Side-chain replacements in a nanobody against UPF0250 protein AQUSIP_18180

A surface that mixes hydrophobic side chains with charged groups and exposed backbone poses a double problem: a binder must cover the nonpolar parts while replacing the water it strips from the polar ones. The bacterial UPF0250 protein AQUSIP_18180 presented such a site, spread over a helix, strands and loops. All structures and binding effects described here came from computation, not experiment.

Target sequence: MTDKTIPPEESLLKFPCDFTLKVFGLSTDEFESAVLTIVHKHAPNLSGRAIQSRASQNGKYLALTITVHVESREQLDNIYRDLSSSPHVIMAL

Starting nanobody sequence: EVQLLESGGGLVQPGGSLRLSCAASGFTFSDYNMYWVRQAPGKGPEWVSTIKADGGYTYYADSVKGRFTISRDNSKNTLYLQMNSLRAEDTAVYYCAKMEGYAGGLSIDYRGQGTLVTVSS

The predicted pose of the binder on its target:
């Protein structure tokens, strides 16, 4: 049984910072649009820094790497909460 | 305290079936998406399947699609993985996982001890 302690990487986050989100979902326009809408809602100054890369997986799945500037843990948590609840998002890391 | 307890692993011949279970406690199970990940000997962790909190959407890695079925019973706080048509490459330790937040990669904050599945003639 793994302990429920927070991973060291997460516990070392200092704000403000540039944080790299990895978001995995179906390779559809709806997925990318949903992700960008969620991220823009919580981090409106993202123009030019939204999507750093796109990686197709078997032509069916898309992995988006997005770097966001975040001022607080609350802001980052809100992004993850919305990503987690989206039916377009398979996983957000 | 969050606890995830996997069971149902074992030795099975190619083409066989196993059903894995994951008993969850210490959190409101129905609020969280749940995942199966596996780790083959000498390899890094590999995502297998995702089920959303309400069970409304399921997702599978291409390597298992059509053979594995993820499900959950929120009234029993239990996650399942039905594995059919097993192959040697499915040999791995299987973990159920709960995503709590960001962790950098496939290292999920909470997972159980794992259950070993060995597919061998």
């Amino acid at each position: 049984m793994t302990d429920k302690t927070i991973p060291p990487e997460e516990s070392l986050l200092k704000f403000p910072c540039d944080f790299t989100l990895k978001v995995f979902g179906l390779s559809t326009d709806e997925f990318e649009s949903a992700v960008l809408t969620i991220v823009h809602k919580h981090a409106p100054n993202l123009s030019g820094r939204a999507i750093q890369s796109r990686a197709s997986q078997n032509g069916k799945y898309l992995a988006l790497t997005i770097t966001v500037h975040v001022e607080s843990r609350e802001q980052l948590d809100n992004i993850y909460r919305d990503l987690s609840s989206s039916p377009h998002v398979i996983m957000a890391l | 305290e969050v606890q995830l307890l996997e069971s149902g692993g074992g030795l099975v011949q190619p083409g066989g079936s196993l059903r894995l279970s994951c008993a969850a406690s210490g959190f409101t199970f129905s609020d969280y998406n749940m995942y199966w990940v596996r780790q083959a000997p000498g390899k890094g962790p590999e995502w297998v399947s995702t089920i959303k909190a309400d069970g409304g959407y399921t997702y599978y890695a291409d390597s298992v699609k059509g053979r594995f079925t993820i499900s959950r019973d929120n009234s029993k706080n239990t996650l399942y993985l039905q594995m059919n048509s097993l192959r040697a490459e499915d040999t791995a330790v299987y973990y159920c996982a709960k995503m709590e937040g960001y962790a950098g990669g496939l290292s999920i904050d909470y997972r159980g001890q794992g259950t070993l599945v060995t597919v061998s003639s």

In the starting model, the binder's CDR1, CDR2 and neighboring framework lay mainly against the target's C-terminal stretch, from Ser84 to Met91, while CDR3 reached target Leu93 and the helix bearing Tyr80. Each variant was made from the best design so far, called the baseline, and compared with it.

The first variant put valine in place of Lys52 in CDR2 and tyrosine in place of Met99 in CDR3. Computed binding went down. Lys52 had hydrogen-bonded to the backbone of target Ser84, Ser86 and Val89, and Met99 had rested against target Leu93. The variant could not be placed reliably. Valine's side chain cannot donate hydrogen bonds, a plausible cause, although the tyrosine may have contributed.

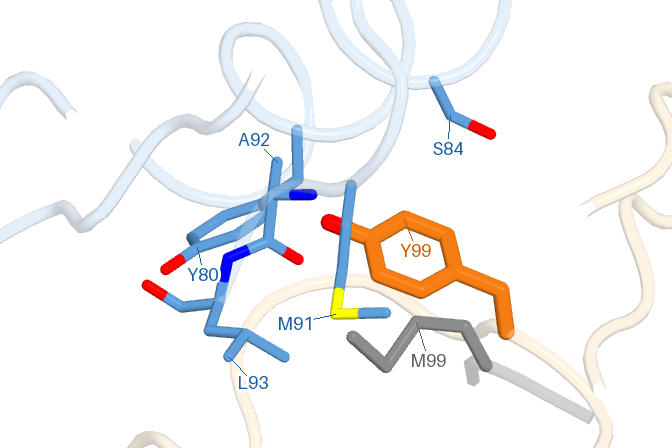
Tyrosine (orange) in place of Met99 (gray), overlaid on the earlier pose, with target Tyr80, Met91 and Leu93 in blue. The close-ups each come from a single predicted structure, whose polar contacts are dashed; the text counts only contacts that most of the models share.

Threonine in place of Asn33 in CDR1, with tyrosine in place of Gly101 in CDR3, was computed to be unfavorable. Asn33 had hydrogen-bonded to the backbone and side chain of target Ser84, whereas Gly101 had no persistent partner. No dependable binding geometry emerged. The shorter reach of threonine or the loss of glycine's flexibility could have been responsible.

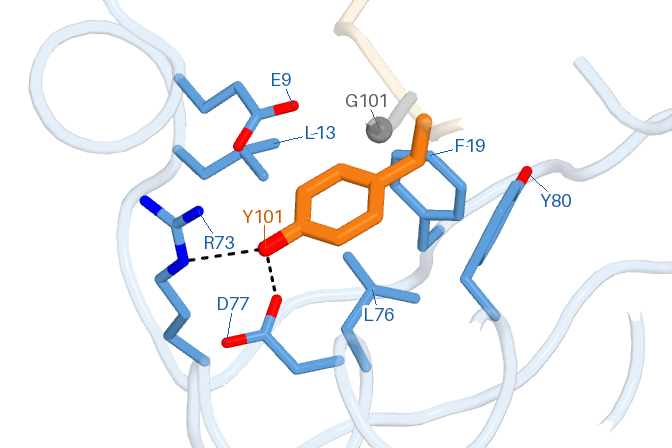
Tyrosine in place of Gly101, with target Leu13, Phe19, Asp77 and Tyr80.

With lysine in place of Ala103 and phenylalanine in place of Asp109, both in CDR3, computed binding was essentially unchanged, and the baseline was kept. Ala103 had only grazed target Glu9, and neither Asp109 nor the new side chains engaged the target consistently. A salt bridge appeared between binder Arg111 and target Asp3 without evident net benefit.

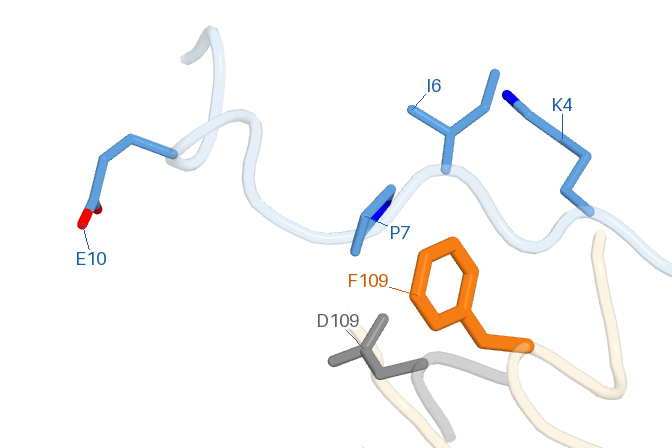
Phenylalanine in place of Asp109, with target Lys4, Ile6, Pro7 and Glu10.

Another CDR3 variant carried leucine in place of Met99, asparagine in place of Gly105 and leucine in place of Asp109. Computed binding went up, and this became the baseline. The binder shifted, with Leu99 preserving methionine's contact with target Leu93. Previously unengaged positions now met the target lightly, Asn105 at Leu13 and Asp18 to Thr20, and Leu109 at Leu93. Exchanging a carboxylate for a hydrocarbon near that leucine may have helped, but no replacement was tested alone.

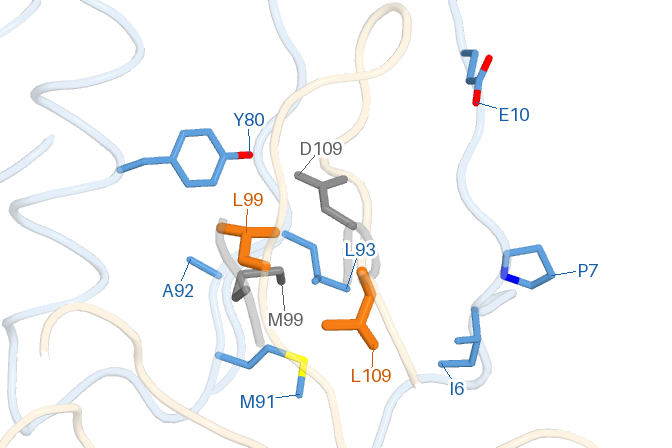
Leucines in place of Met99 and Asp109, with target Tyr80, Met91 and Leu93.

Leucine in place of Tyr59 in CDR2 and alanine in place of Ser107 in CDR3 sent computed binding sharply down. Tyr59 had hydrogen-bonded to the backbone of target Pro87 and lain against Ile90, while Ser107 had bonded to target Tyr80 and contacted Leu93. Both hydroxyls were removed, along with the aromatic ring, and the complex was too uncertain to show which loss mattered.

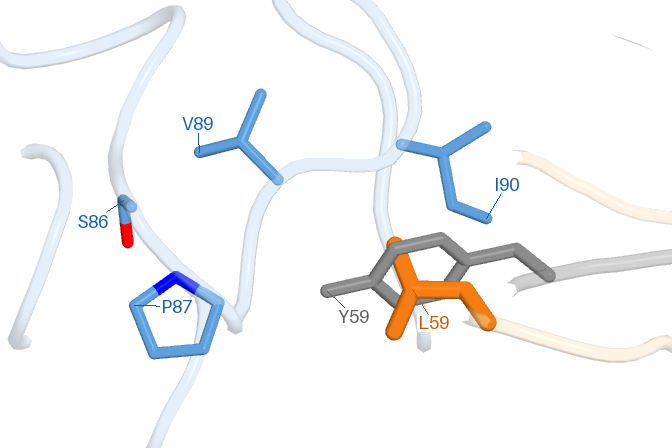
Leucine in place of Tyr59, with target Ser86, Pro87, Val89 and Ile90.

Aspartate in place of Asn33, lysine in place of Asn105 and serine in place of Leu106 were together computed to be strongly unfavorable. Asn33 had bonded to the backbone of target Ser84, and the two CDR3 residues had made glancing contacts around target Phe19. The variant had no reliable placement. New charges at the interface may have been costly to desolvate.

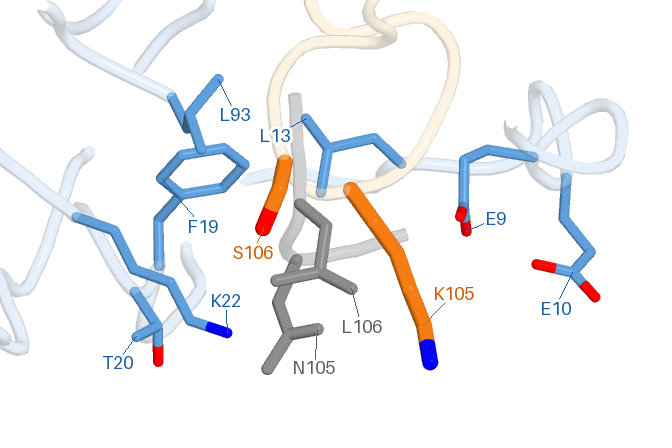
Lysine in place of Asn105 and serine in place of Leu106, with target Phe19, Thr20 and Lys22.

Arginine in place of Tyr35 in CDR1 was paired with aspartate in place of Leu99, and computed binding went down. Arginine still lay against target Met91, as tyrosine had, but Asp99 gave up target Leu93 and merely brushed Ile90 and Met91. The binder moved, and its Ser107 also lost its packing against target Leu93. Charged groups probably suited this hydrophobic strand poorly.

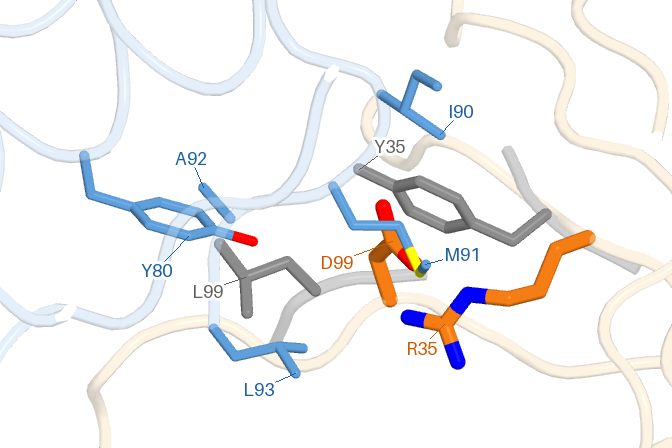
Aspartate in place of Leu99 and arginine in place of Tyr35, with target Ile90, Met91 and Leu93.

With isoleucines in place of Tyr59 and Ser107, computed binding went down steeply. The model settled on no trustworthy arrangement, and isoleucine could reproduce neither side-chain hydrogen bond, to target Pro87 or Tyr80. Both aliphatic replacements of Tyr59 had now accompanied large losses, suggesting a need for its ring or hydroxyl, although position 107 changed each time.

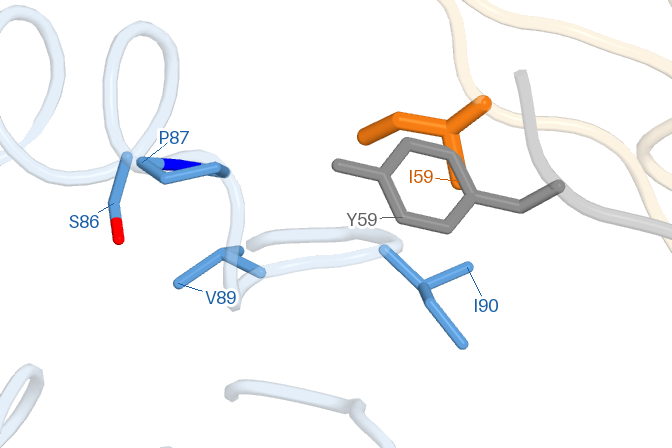
Isoleucine in place of Tyr59, with target Pro87 and Ile90.

Lysine in place of Gly56 in CDR2, together with alanine in place of Ser107, was computed to be favorable, and both were carried forward. Position 56 had no stable contact before or after. Ala107 traded serine's hydrogen bond to target Tyr80 for nonpolar contact and stayed against target Leu93, while binder Leu99 lost its contact there. A methyl group plausibly suited this patch, though lysine may have acted indirectly. The result also pointed to Tyr59 as the likelier source of the earlier loss involving Ala107.

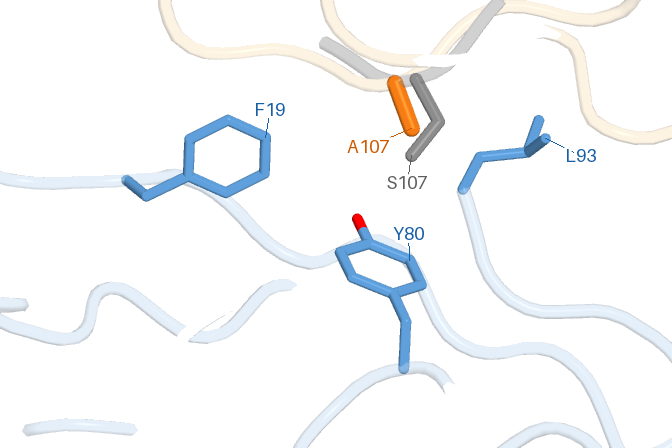
Alanine in place of Ser107, with target Phe19, Tyr80 and Leu93.

Tryptophan in place of Lys52 and leucine in place of Ala107 drove computed binding far down. No credible complex remained to show whether leucine kept alanine's contacts with target Tyr80 and Leu93. A rigid indole is unlikely to imitate an ammonium group bonding to the backbone of target Ser84, Ser86 and Val89 at once, so losing that network could explain both variants lacking Lys52.

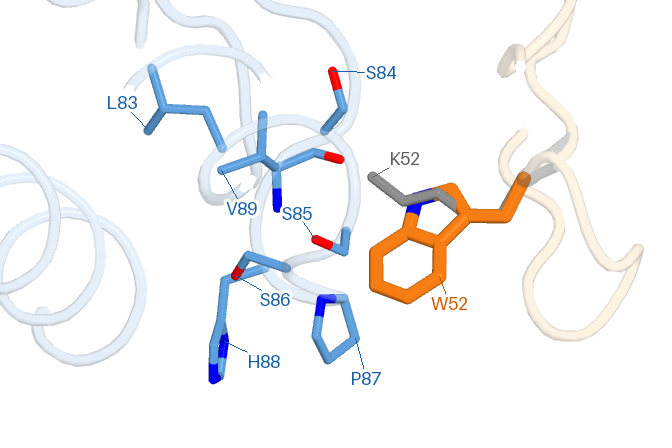
Tryptophan in place of Lys52, overlaid on the earlier pose, with target Ser84, Ser86 and Val89.

When serines were put in place of Leu106 and Ile108 in CDR3, computed binding went up, giving a new baseline. Leu106 had leaned on target Thr20, whereas Ser106 only skimmed Phe19 and Thr20. Position 108 exchanged a marginal contact with target Ile6 for one with Leu93. These contacts did not explain the gain. Binder Tyr102, however, acquired a hydrogen bond to the backbone of target Asp77, so the loop may have settled more favorably.

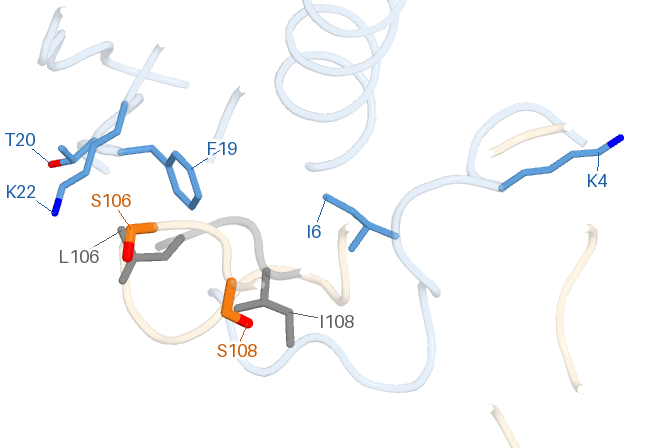
Serines in place of Leu106 and Ile108, with target Ile6, Phe19 and Thr20.

Tryptophan in place of Tyr57 in CDR2 and tyrosine in place of Ala107 left computed binding about level and were not retained. Either ring at 57 covered target Pro87. Tyr107 added target Phe19 and Leu21 to alanine's contacts, and binder Leu99 reached target Tyr80. Binder Tyr102 gained a hydrogen bond to target Arg73 but lost those to Asp77, and binder Asp62 lost its bond to target Tyr61. The extra packing and lost bonds may have cancelled.

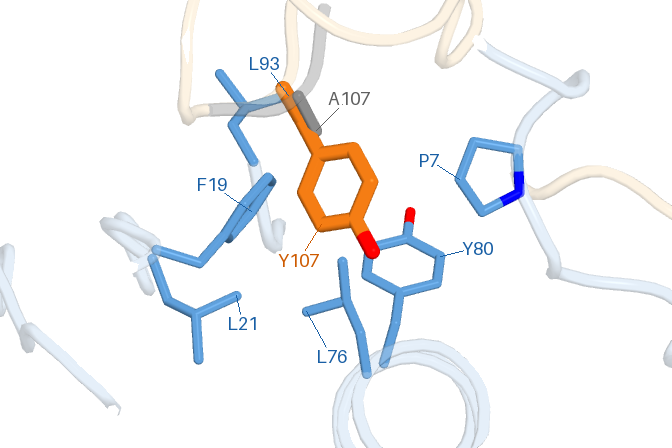
Tyrosine in place of Ala107, with target Phe19, Leu21, Tyr80 and Leu93.

Aspartate in place of Asn33 and lysine in place of Asn105, now on a baseline containing Ser106, were computed to be unfavorable. Asp33 bonded to the side chain of target Ser84 instead of its backbone. Lys105 kept the main-chain hydrogen bond that Asn105 had by then formed with target Thr20, and binder Leu99 gained contact with target Tyr80. Unlike asparagine, charged aspartate cannot donate to a backbone carbonyl, which may have contributed.

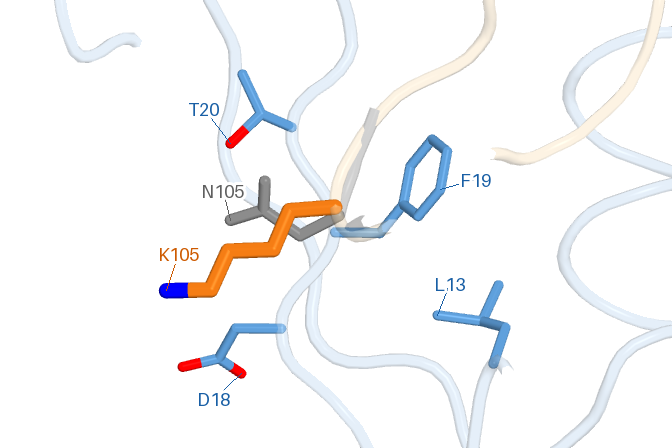
Lysine in place of Asn105, with target Leu13, Asp18, Phe19 and Thr20.

A variant with tryptophan in place of Tyr59 and aspartate in place of Tyr102 in CDR3 was computed to be highly unfavorable. Tyr102 had nestled among target Leu13, Phe19, Arg73, Leu76 and Tyr80 while bonding to Asp77; aspartate there made no lasting contact. Trp59 touched target Pro87 and Ile90 without tyrosine's hydrogen bond. The binder shifted, and its Trp47, Thr50 and Asp62 lost interactions with target Met91, Ile90 and Tyr61, respectively. Removing the ring at 102 was probably a major cost, though it was not isolated.

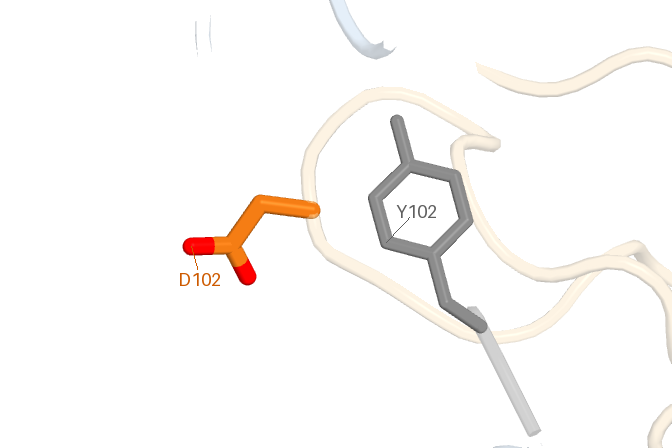
Aspartate in place of Tyr102, with the old binder overlaid on the new pose and no target residue within drawing range.

Leucine in place of Ser106 and serine in place of Ala107 restored two starting residues. Computed binding went down. In an altered pose, Leu106 met target Met91, while Ser107 lacked alanine's contacts with target Tyr80 and Leu93. Binder Tyr102 picked up target Glu10, but binder Thr50 and Asn105 lost their bonds to the target backbone at Ile90 and Thr20. This stretch of CDR3 thus appeared to influence how the whole nanobody sat.

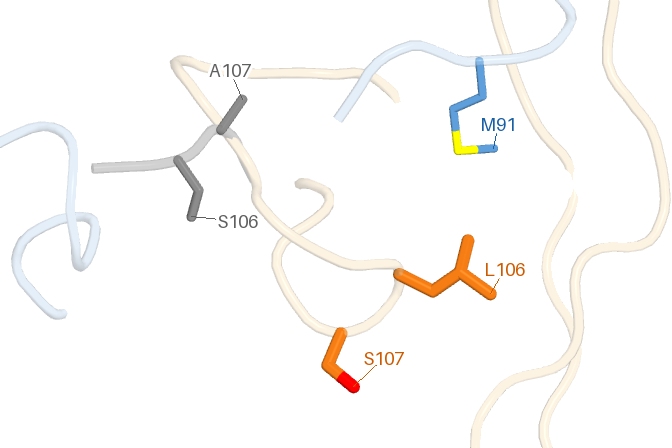
Leucine in place of Ser106 and serine in place of Ala107, with target Met91 and the old binder overlaid on the new pose.

Leucine in place of Tyr32 in CDR1, combined with valine in place of Leu109, was computed to be unfavorable. Neither residue at 32 held a contact, and valine touched target Leu93 as leucine had in the baseline. The local contacts therefore offered no explanation, although binder Asp62 lost its hydrogen bond to target Tyr61.

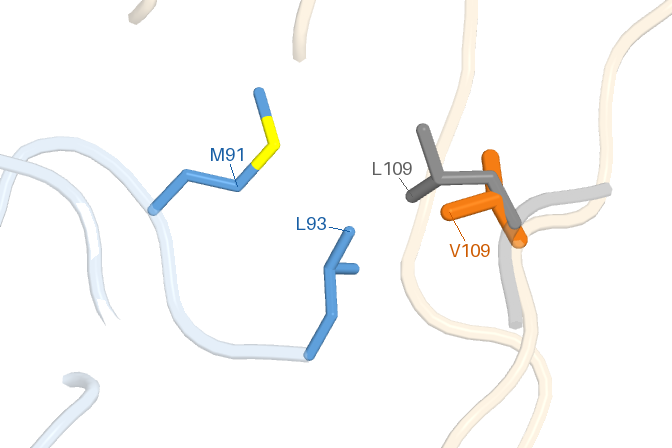
Valine in place of Leu109, with target Met91 and Leu93.

With asparagine in place of Asp31 in CDR1, and arginine in place of Glu100 and isoleucine in place of Leu109 in CDR3, computed binding went down. Position 31 remained unengaged. Glu100 had grazed target Thr5 to Pro7, whereas Arg100 formed a salt bridge with target Glu9. Ile109 kept the contact with target Leu93 and binder Leu99 regained it, but binder Asp62 no longer bonded to target Tyr61. A salt bridge to a possibly mobile N-terminal segment may have been worth little, though the contacts did not clearly account for the decline.

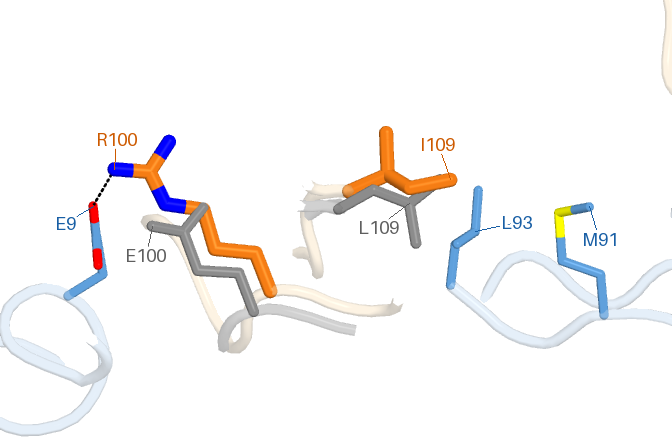
Arginine in place of Glu100 and isoleucine in place of Leu109, with target Glu9, Met91 and Leu93.

The best design overall differed from the start by carrying Lys56, Leu99, Asn105, Ser106, Ala107, Ser108 and Leu109. Its computed binding was far above that of the starting nanobody, and its interface was predicted with moderate confidence.

Final nanobody sequence: EVQLLESGGGLVQPGGSLRLSCAASGFTFSDYNMYWVRQAPGKGPEWVSTIKADGKYTYYADSVKGRFTISRDNSKNTLYLQMNSLRAEDTAVYYCAKLEGYAGNSASLYRGQGTLVTVSS

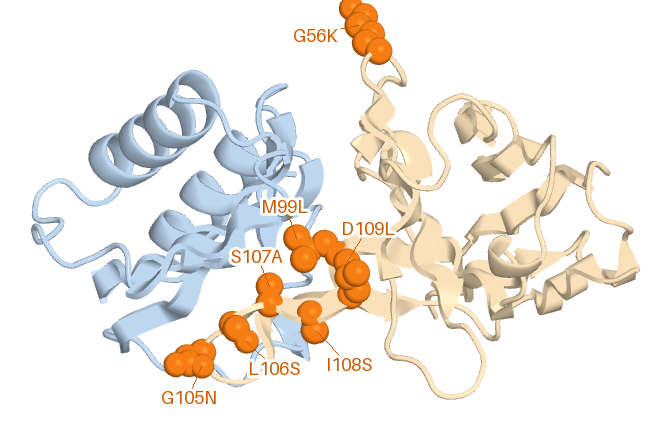
The final complex, with the target pale blue, the binder pale orange and side chains that differ from the start as orange spheres.

The predictions favored a binder that satisfied the target's exposed backbone while covering the hydrophobic side chains beside it. This meant hydrogen-bond donors facing target Ser84 to Val89: asparagine at binder position 33, lysine at 52 and tyrosine at 59. Binder Tyr35, Trp47, Thr50 and an aromatic ring at 57 covered target Phe24, Pro87, Ile90 and Met91, while framework Asp62 paired with target Lys60 and Tyr61. In CDR3, the models favored tyrosine at 102 against the target helix, a main-chain bond from 105 to target Thr20, serines at 106 and 108, and nonpolar residues at 99, 107 and 109, the latter two against target Leu93. Alanine sufficed at 107.

Because replacements were always combined, these preferences remain inferences. The predictions argued against removing the donors or the ring at 102, placing charges against the strand from target Ile90 to Leu93, and counting on salt bridges to the target's N-terminal segment.